The target was the oxidase UstYa.

Target sequence: MTFNDTVHYGLHDVKEWESLTPPGNGWVVLEPGPRSYAVTMYHQLHCLNAMRYDLTQSKIGKIPTAAELGHAHHCYNYIRQGLQCGLDLTLDWRHDGVGGTAHVCRDWTQIRAFMEQNYRKHPMYYT

Starting nanobody, numbered sequentially along the chain: QVQLQESGGGLVQAGGSLRLSCVASGRSIYFDEMVWFRQAPGKERKFVAAIHFAFTLYAESVKGRFTISRDNAKNTVHLQMNSLKPEDTAVYYCHSHDMFTGEHYWGKGTQVTVSS

This is the structural model for those sequences.
Amino acid sequence: MTFNDTVHYGLHDVKEWESLTPPGNGWVVLEPGPRSYAVTMYHQLHCLNAMRYDLTQSKIGKIPTAAELGHAHHCYNYIRQGLQCGLDLTLDWRHDGVGGTAHVCRDWTQIRAFMEQNYRKHPMYYT
Amino acid sequence: QVQLQESGGGLVQAGGSLRLSCVASGRSIYFDEMVWFRQAPGKERKFVAAIHFAFTLYAESVKGRFTISRDNAKNTVHLQMNSLKPEDTAVYYCHSHDMFTGEHYWGKGTQVTVSS
Repeated sequence: MTFNDTVHYGLHDVKEWESLTPPGNGWVVLEPGPRSYAVTMYHQLHCLNAMRYDLTQSKIGKIPTAAELGHAHHCYNYIRQGLQCGLDLTLDWRHDGVGGTAHVCRDWTQIRAFMEQNYRKHPMYYT
Repeated sequence: QVQLQESGGGLVQAGGSLRLSCVASGRSIYFDEMVWFRQAPGKERKFVAAIHFAFTLYAESVKGRFTISRDNAKNTVHLQMNSLKPEDTAVYYCHSHDMFTGEHYWGKGTQVTVSS
């Protein structure tokens, strides 16, 4: 996967951000059930979208509640831990005005397909 | 923590329409999967419709007749029910699935009765 500075996932690109969430809200049911699990990658993507959303609300003068601030603090810590756990040590240097550096990534597209299949077999709201 | 309050139920003749509302309080439901369920007397609770961001899903028995929607500014989810049948008679429950905690929240329900 190439990390680059394209014009995507901006502050107001709401539909683009929302598209990162699979059916089932990032949760899966594993056999023998009925226990559900949050998939960490999707939870982190939700945290990023929540940070984007919070900024849009702040720009129109919304003052966050104590609960909203607590959720924000959780999101900062959750993403920080995910970055350290993922341990991406790719040495990134900027190509002048062209693009980013290639990173070796796990195939997250297979996980998206699994989430969609799991939701069809085990809708979360039935358990 | 969120509290859910349904409204808009009532008695209607077959072929009529009702619009259910579910108002959430305590926090924004923007990130939640919101679901309508229904329960007829003596029967198990059954899925009706779900909404999460742009994703919607309907039970086969209500496709084309019911429309789920949300108004994030009012922290509210709606169920527009058209072409109502006696089989749609049930208590309708609003449900929220919190992405952050995985917790499930339920409203107290609103009665929908469809007479033939």

All the structures and binding effects described here came from computation, not measurement.

## Variant 1: L57I

In the L57I variant, the predicted interaction with the target was preserved. In the binder's CDR2, L57 had rested against target Y119, whereas isoleucine only grazed it, so that packing seemed to contribute little. The starting design remained the template, meaning the best design so far and the basis for the next variant.

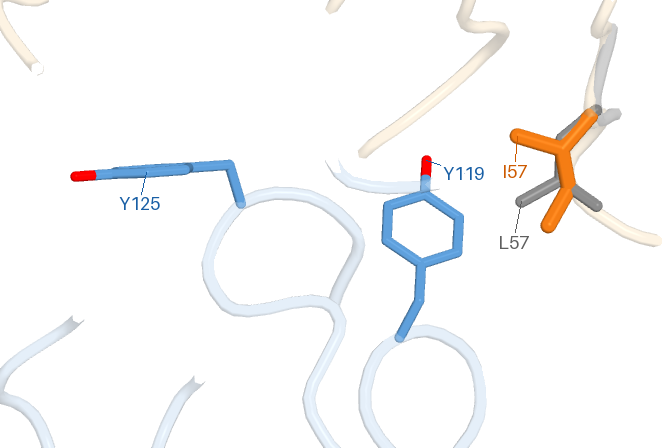
L57I is shown near target Y119 and Y125, with the old side chain in gray, the new one in orange and the target's residues in blue. Only one of the repeated predictions is pictured each time, with dashes for its possible hydrogen bonds; the description keeps to bonds found in a majority of the models.

## Variant 2: Y30R

Y30R, in the binder's CDR1, left predicted binding as it was. The tyrosine had hydrogen-bonded to target E18 and leaned on target Y53. Arginine both packed and hydrogen-bonded with that Y53, while binder F31 lost touch with target N49. The gains and losses apparently balanced, and the template was unchanged.

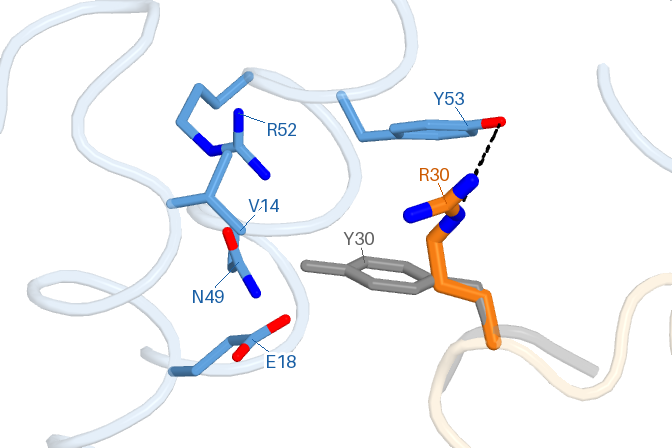
Y30R is shown with target V14, E18, N49, R52 and Y53.

## Variant 3: Y30V+F31I+A54G

All told, the Y30V+F31I+A54G variant was predicted to bind far more weakly. The CDR1 aromatics Y30 and F31 had between them engaged target E18, N49, A50 and Y53, while A54 in CDR2 only brushed target E18. The variant could not be placed reliably on the target. Trading two rings for smaller, branched side chains may have removed useful packing, but no single substitution could be blamed, and none was kept.

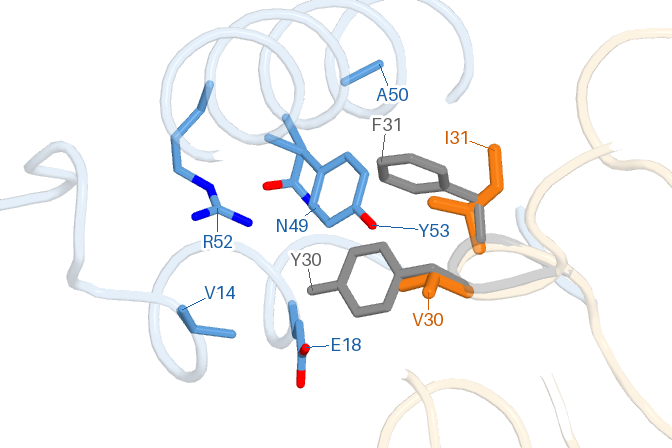
Y30V and F31I are laid onto the earlier design's pose, near target E18, N49, A50 and Y53.

## Variant 4: S28G

Within the binder, the S28G substitution sharply decreased predicted affinity. This CDR1 serine had hardly reached target Y53, yet with glycine no dependable binding arrangement emerged. So faint a contact did not explain the loss, though glycine may have made the loop too flexible. Serine stayed.

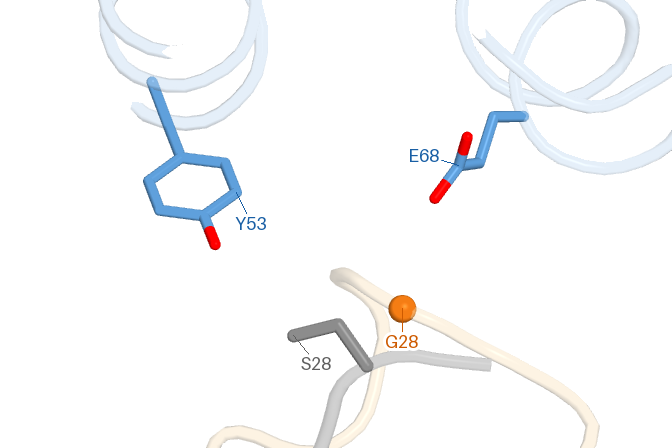
S28G is laid onto the earlier design's pose, beside target Y53 and E68.

## Variant 5: V35P

Next came V35P, whose predicted binding was on par with the template's. V35, at the end of the binder's CDR1, had sat against target Y125, and proline made no lasting contact. The valine's packing therefore looked dispensable, but with nothing gained, the template stood.

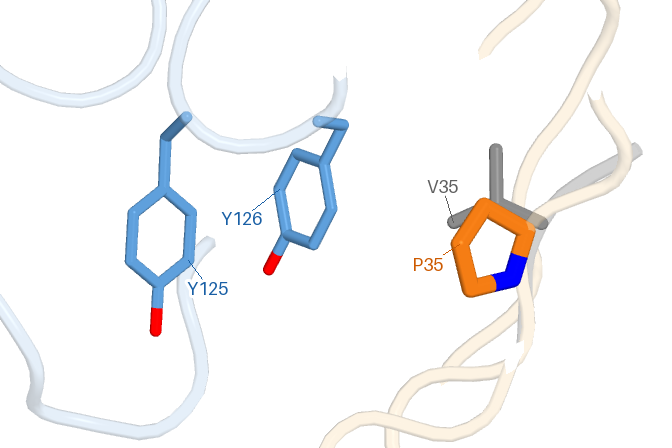
V35P is shown with target Y125 and Y126.

## Variant 6: V35K

Against the template, V35K won on predicted binding. Where valine had touched target Y125, lysine hydrogen-bonded to the backbone of target P123. H104 in the binder's CDR3 also gained a hydrogen bond to the backbone of target Y126 and packing against target T127. A long side chain ending in an amine can reach exposed carbonyls, which plausibly helped secure the target's C-terminal stretch. This variant became the template.

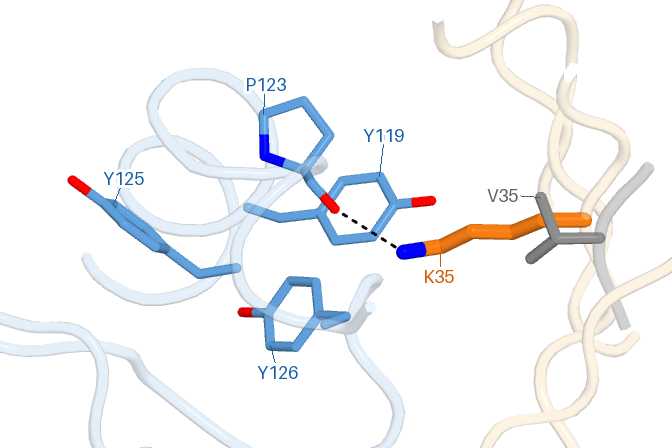
V35K is shown with target Y119, P123, Y125 and Y126.

## Variant 7: K35L+F55M+D98P

In the K35L+F55M+D98P variant, the modelled interaction was greatly weakened. Binder K35 had bonded to the backbone of target P123, F55 in CDR2 had lain against target P23, and D98 in CDR3 had skimmed target N25 and W27. No trustworthy pose remained. Leucine cannot make lysine's hydrogen bond, and proline may have distorted CDR3, but the effects could not be separated. The set was dropped.

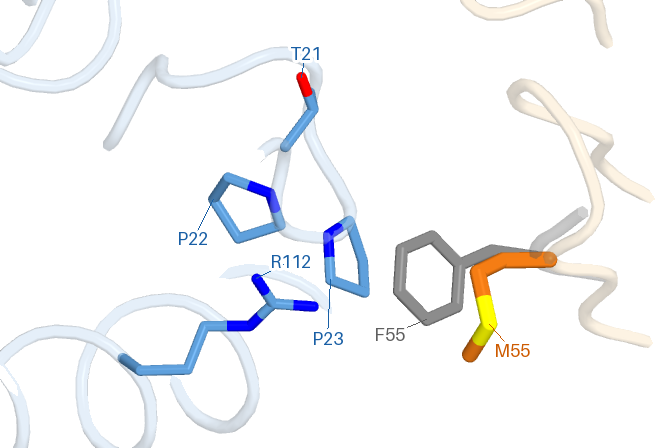
F55M is laid onto the earlier design's pose, near target T21, P22, P23 and R112.

## Variant 8: D98L

D98L, in the binder's CDR3, left computed binding about where it was. Aspartate had been at the fringe of target N25 and W27, and leucine found no steady partner. Binder H97 and M99 lost backbone hydrogen bonds to target N25 and W27, respectively, and binder F100 came off target H71. The contacts did not reveal why this cost so little. The template kept D98.

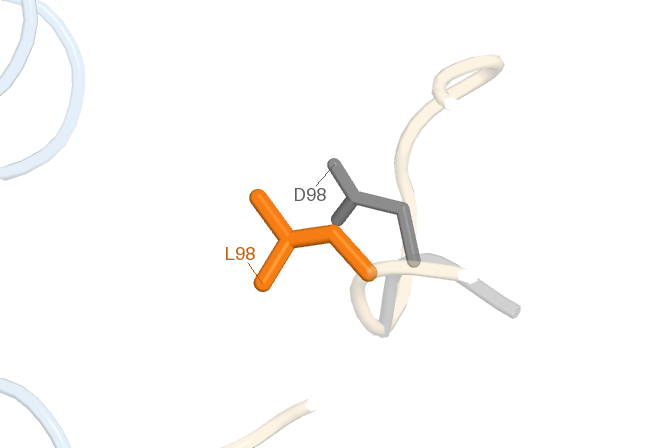
D98L is shown with no target residue close enough to be drawn.

## Variant 9: D98W

Overall, the D98W variant was expected to bind no differently from the template. Unlike the marginal aspartate, tryptophan packed against target H71. Binder R27 and S28 picked up target E68, and binder M99 reached target H43, although binder H97 lost its backbone hydrogen bond to target N25. Added contact brought no evident advantage, and tryptophan was not adopted.

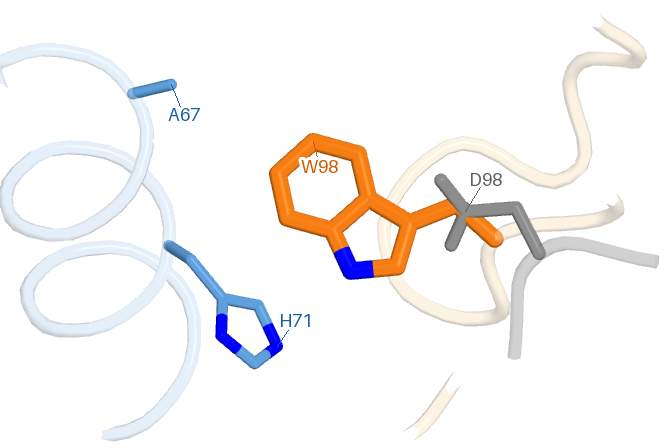
D98W is shown with target A67 and H71.

## Variant 10: L57R

In the binder's CDR2, the L57R substitution decreased predicted affinity. Arginine retained leucine's packing against target Y119 and added a hydrogen bond to it. However, binder K35 switched from the backbone of target P123 to that of target Y126, and binder H104 lost its own bond there. The local gain seemed to disturb the network that had arrived with K35, and leucine stayed.

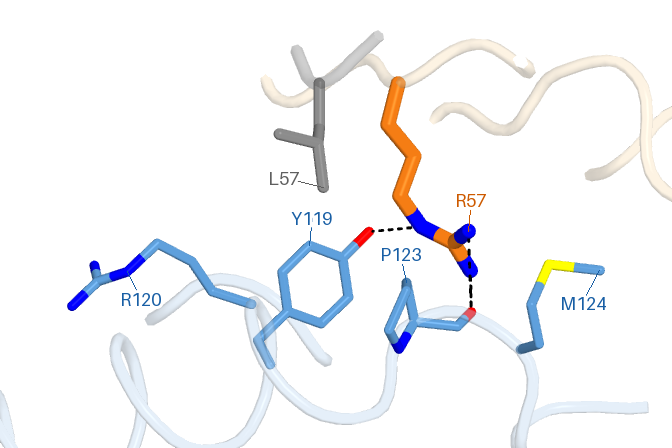
L57R is shown with target Y119, R120, P123 and M124.

## Variant 11: F31P

For the F31P variant, predicted binding was stronger than the template's. In CDR1, F31 had packed against target N49, A50 and Y53, with a backbone hydrogen bond to target N25. Proline met target H71 instead, and the binder shifted. Binder Y30 left target E18 to hydrogen-bond with target D54 and pack against target E68, while binder E33 moved its hydrogen bond from target Y119 to target N25.

Proline restricts the backbone, so the benefit may have come from a loop shape that suited this new seating. The template now carried V35K+F31P.

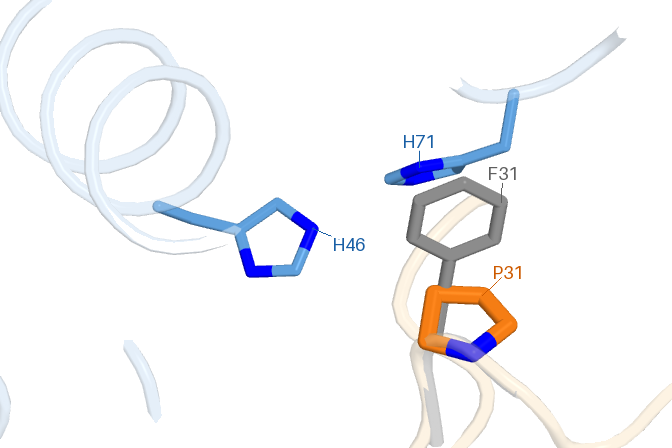
F31P is shown near target H46 and H71, with the old binder laid onto the new pose.

## Variant 12: A54G

Compared with the template, A54G lost on predicted binding. In the new pose, this CDR2 alanine had nestled against target V14 and Y53, whereas glycine merely brushed target E18. The binder moved again: its Y30 returned from target D54 and E68 to target E18, and its P31 left target H71. In this template, the methyl group apparently helped hold the pose, and alanine was retained.

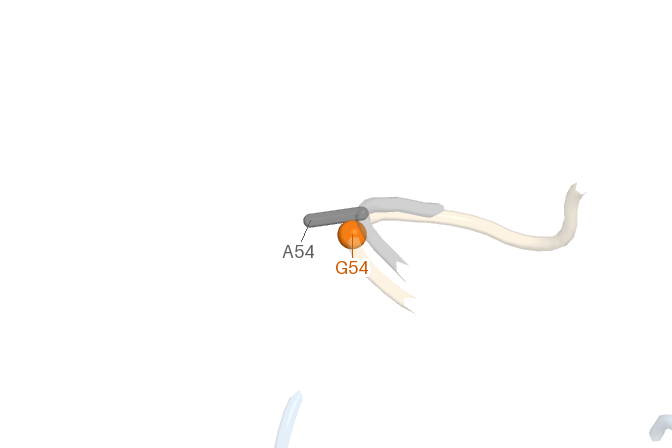
A54G is shown with the old binder laid onto the new pose and no target residue near enough to draw.

## Variant 13: L57K

In the L57K variant, the computed interaction was maintained. With the binder reseated, neither leucine nor lysine at this CDR2 position made persistent contact with the target, which probably explained why a charge was tolerated. The template did not change.

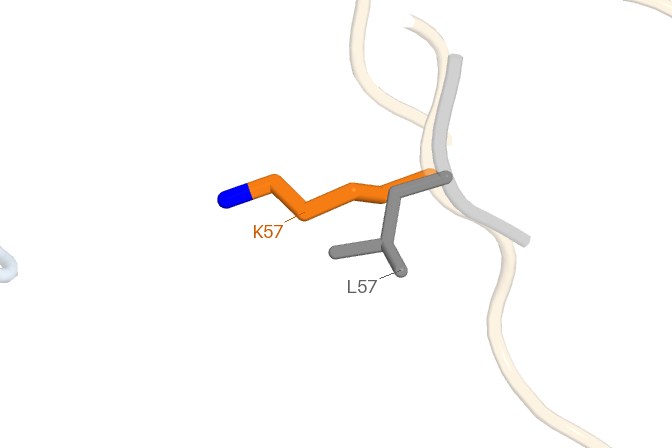
L57K is shown with no target residue within drawing distance.

## Variant 14: E33D

E33D, in the binder's CDR1, weakened predicted binding. Glutamate had packed and hydrogen-bonded with target N25, while aspartate did both with target Y119. The pose shifted, taking binder Y30 from target D54 back to target E18 and binder P31 off target H71. The shorter acid may have favored a partner that drew the binder toward its earlier seating. It was not carried forward.

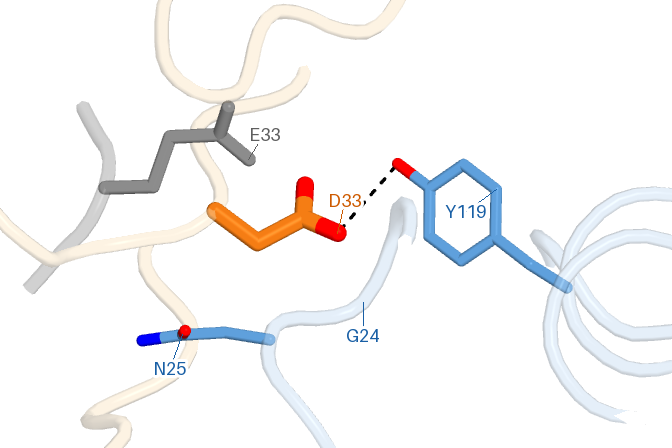
E33D is shown with target G24, N25 and Y119.

## Variant 15: H52W+F55V+G102N

Taken as a whole, H52W+F55V+G102N was predicted to bind much more weakly. In CDR2, H52 had hydrogen-bonded to target E18, and F55 had covered target V14, K15 and E18. Tryptophan instead bonded to the backbone of target P22 and packed against target P22, P23 and Y119, while valine held no regular contact. In CDR3, asparagine pressed against target W27, where glycine had only skirted target W27 and S36.

The binder shifted, and its Y30 and E33 lost their bonds to target D54 and N25. Losing CDR2's hold around target E18 was a plausible cause, though no substitution was isolated. The template stood.

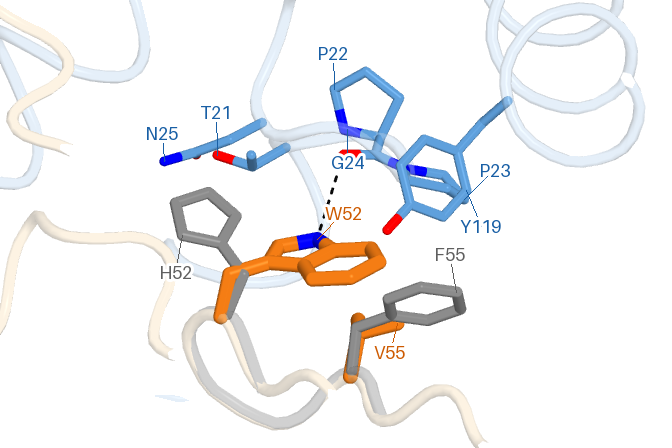
H52W and F55V are shown near target P22, P23, N25 and Y119, with the old binder laid onto the new pose.

## Variant 16: H104L

Within the binder's CDR3, the H104L substitution did not appreciably alter predicted affinity. Leucine lay against target Y125 and Y126 as histidine had, suggesting that these rings needed a packing partner more than a particular polar group. Histidine stayed.

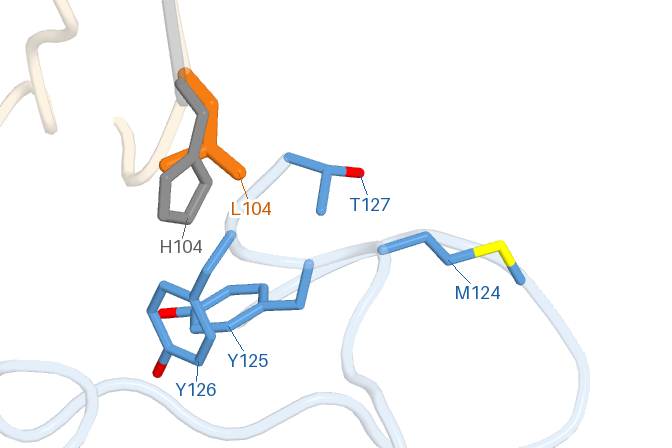
H104L is shown with target M124, Y125, Y126 and T127.

## Variant 17: E33P+A54G+L57K

For E33P+A54G+L57K, predicted binding was stronger than that of the template. In CDR1, P33 gave up glutamate's hydrogen bond to target N25 but still packed there. In CDR2, G54 only grazed target V14 and Y53, where alanine had packed, and position 57 still had no steady partner. Binder F53 gained a backbone hydrogen bond to target R52, and binder M99 gained packing against target W27.

Alone, A54G had been unfavorable and L57K neutral, but E33P was never tried by itself, so the credit belonged to the combination. Perhaps a stiffer CDR1 held the pose while glycine let CDR2 adjust. All three were kept.

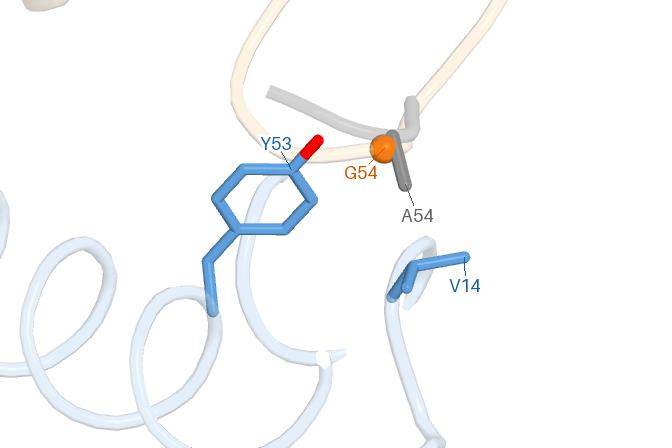
A54G is shown with target V14 and Y53.

## What the predictions favored

The best design overall was F31P+E33P+V35K+A54G+L57K, with a confidently modelled interface and far better predicted binding than the start.

Final sequence: QVQLQESGGGLVQAGGSLRLSCVASGRSIYPDPMKWFRQAPGKERKFVAAIHFGFTKYAESVKGRFTISRDNAKNTVHLQMNSLKPEDTAVYYCHSHDMFTGEHYWGKGTQVTVSS

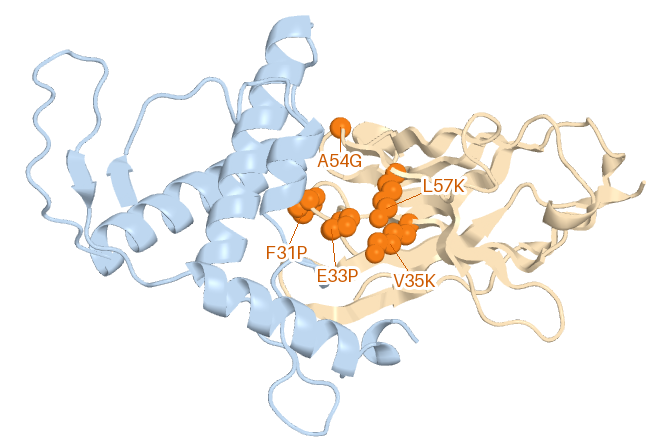
The final complex is shown with the target in pale blue, the binder in pale orange and the side chains that differ from the start as orange spheres.

The predictions favored aromatic side chains against the target's helices. Binder Y30 packed against target Y53, E68 and H71 and hydrogen-bonded to target D54. Binder F53 covered target H46, N49, A50 and Y53, and binder F100 met target H71 and H74. Target E18 was held by a hydrogen-bonding histidine at binder position 52 and a phenylalanine at 55. Binder H97 and M99 enclosed the target loop at N25 and W27, and the backbone of binder G102 bonded to target S36. Several of these residues were never varied alone, so their roles rested on modelled contacts.

The improvements came with a long hydrogen-bond donor at binder position 35, selected in the earlier pose, then proline at 31, and then proline at 33 together with G54 and K57. Binder position 98 tolerated bulky side chains before the pose changed, and 104 accepted histidine or leucine.

The predictions disfavored glycine at binder position 28, glycine at 54 on its own, aspartate at 33 and, in the earlier pose, arginine at 57, along with the combinations that replaced binder Y30 or F55. Above all, they appeared to favor loops that kept the binder well seated, since a new hydrogen bond did not pay when it disturbed the contacts around it.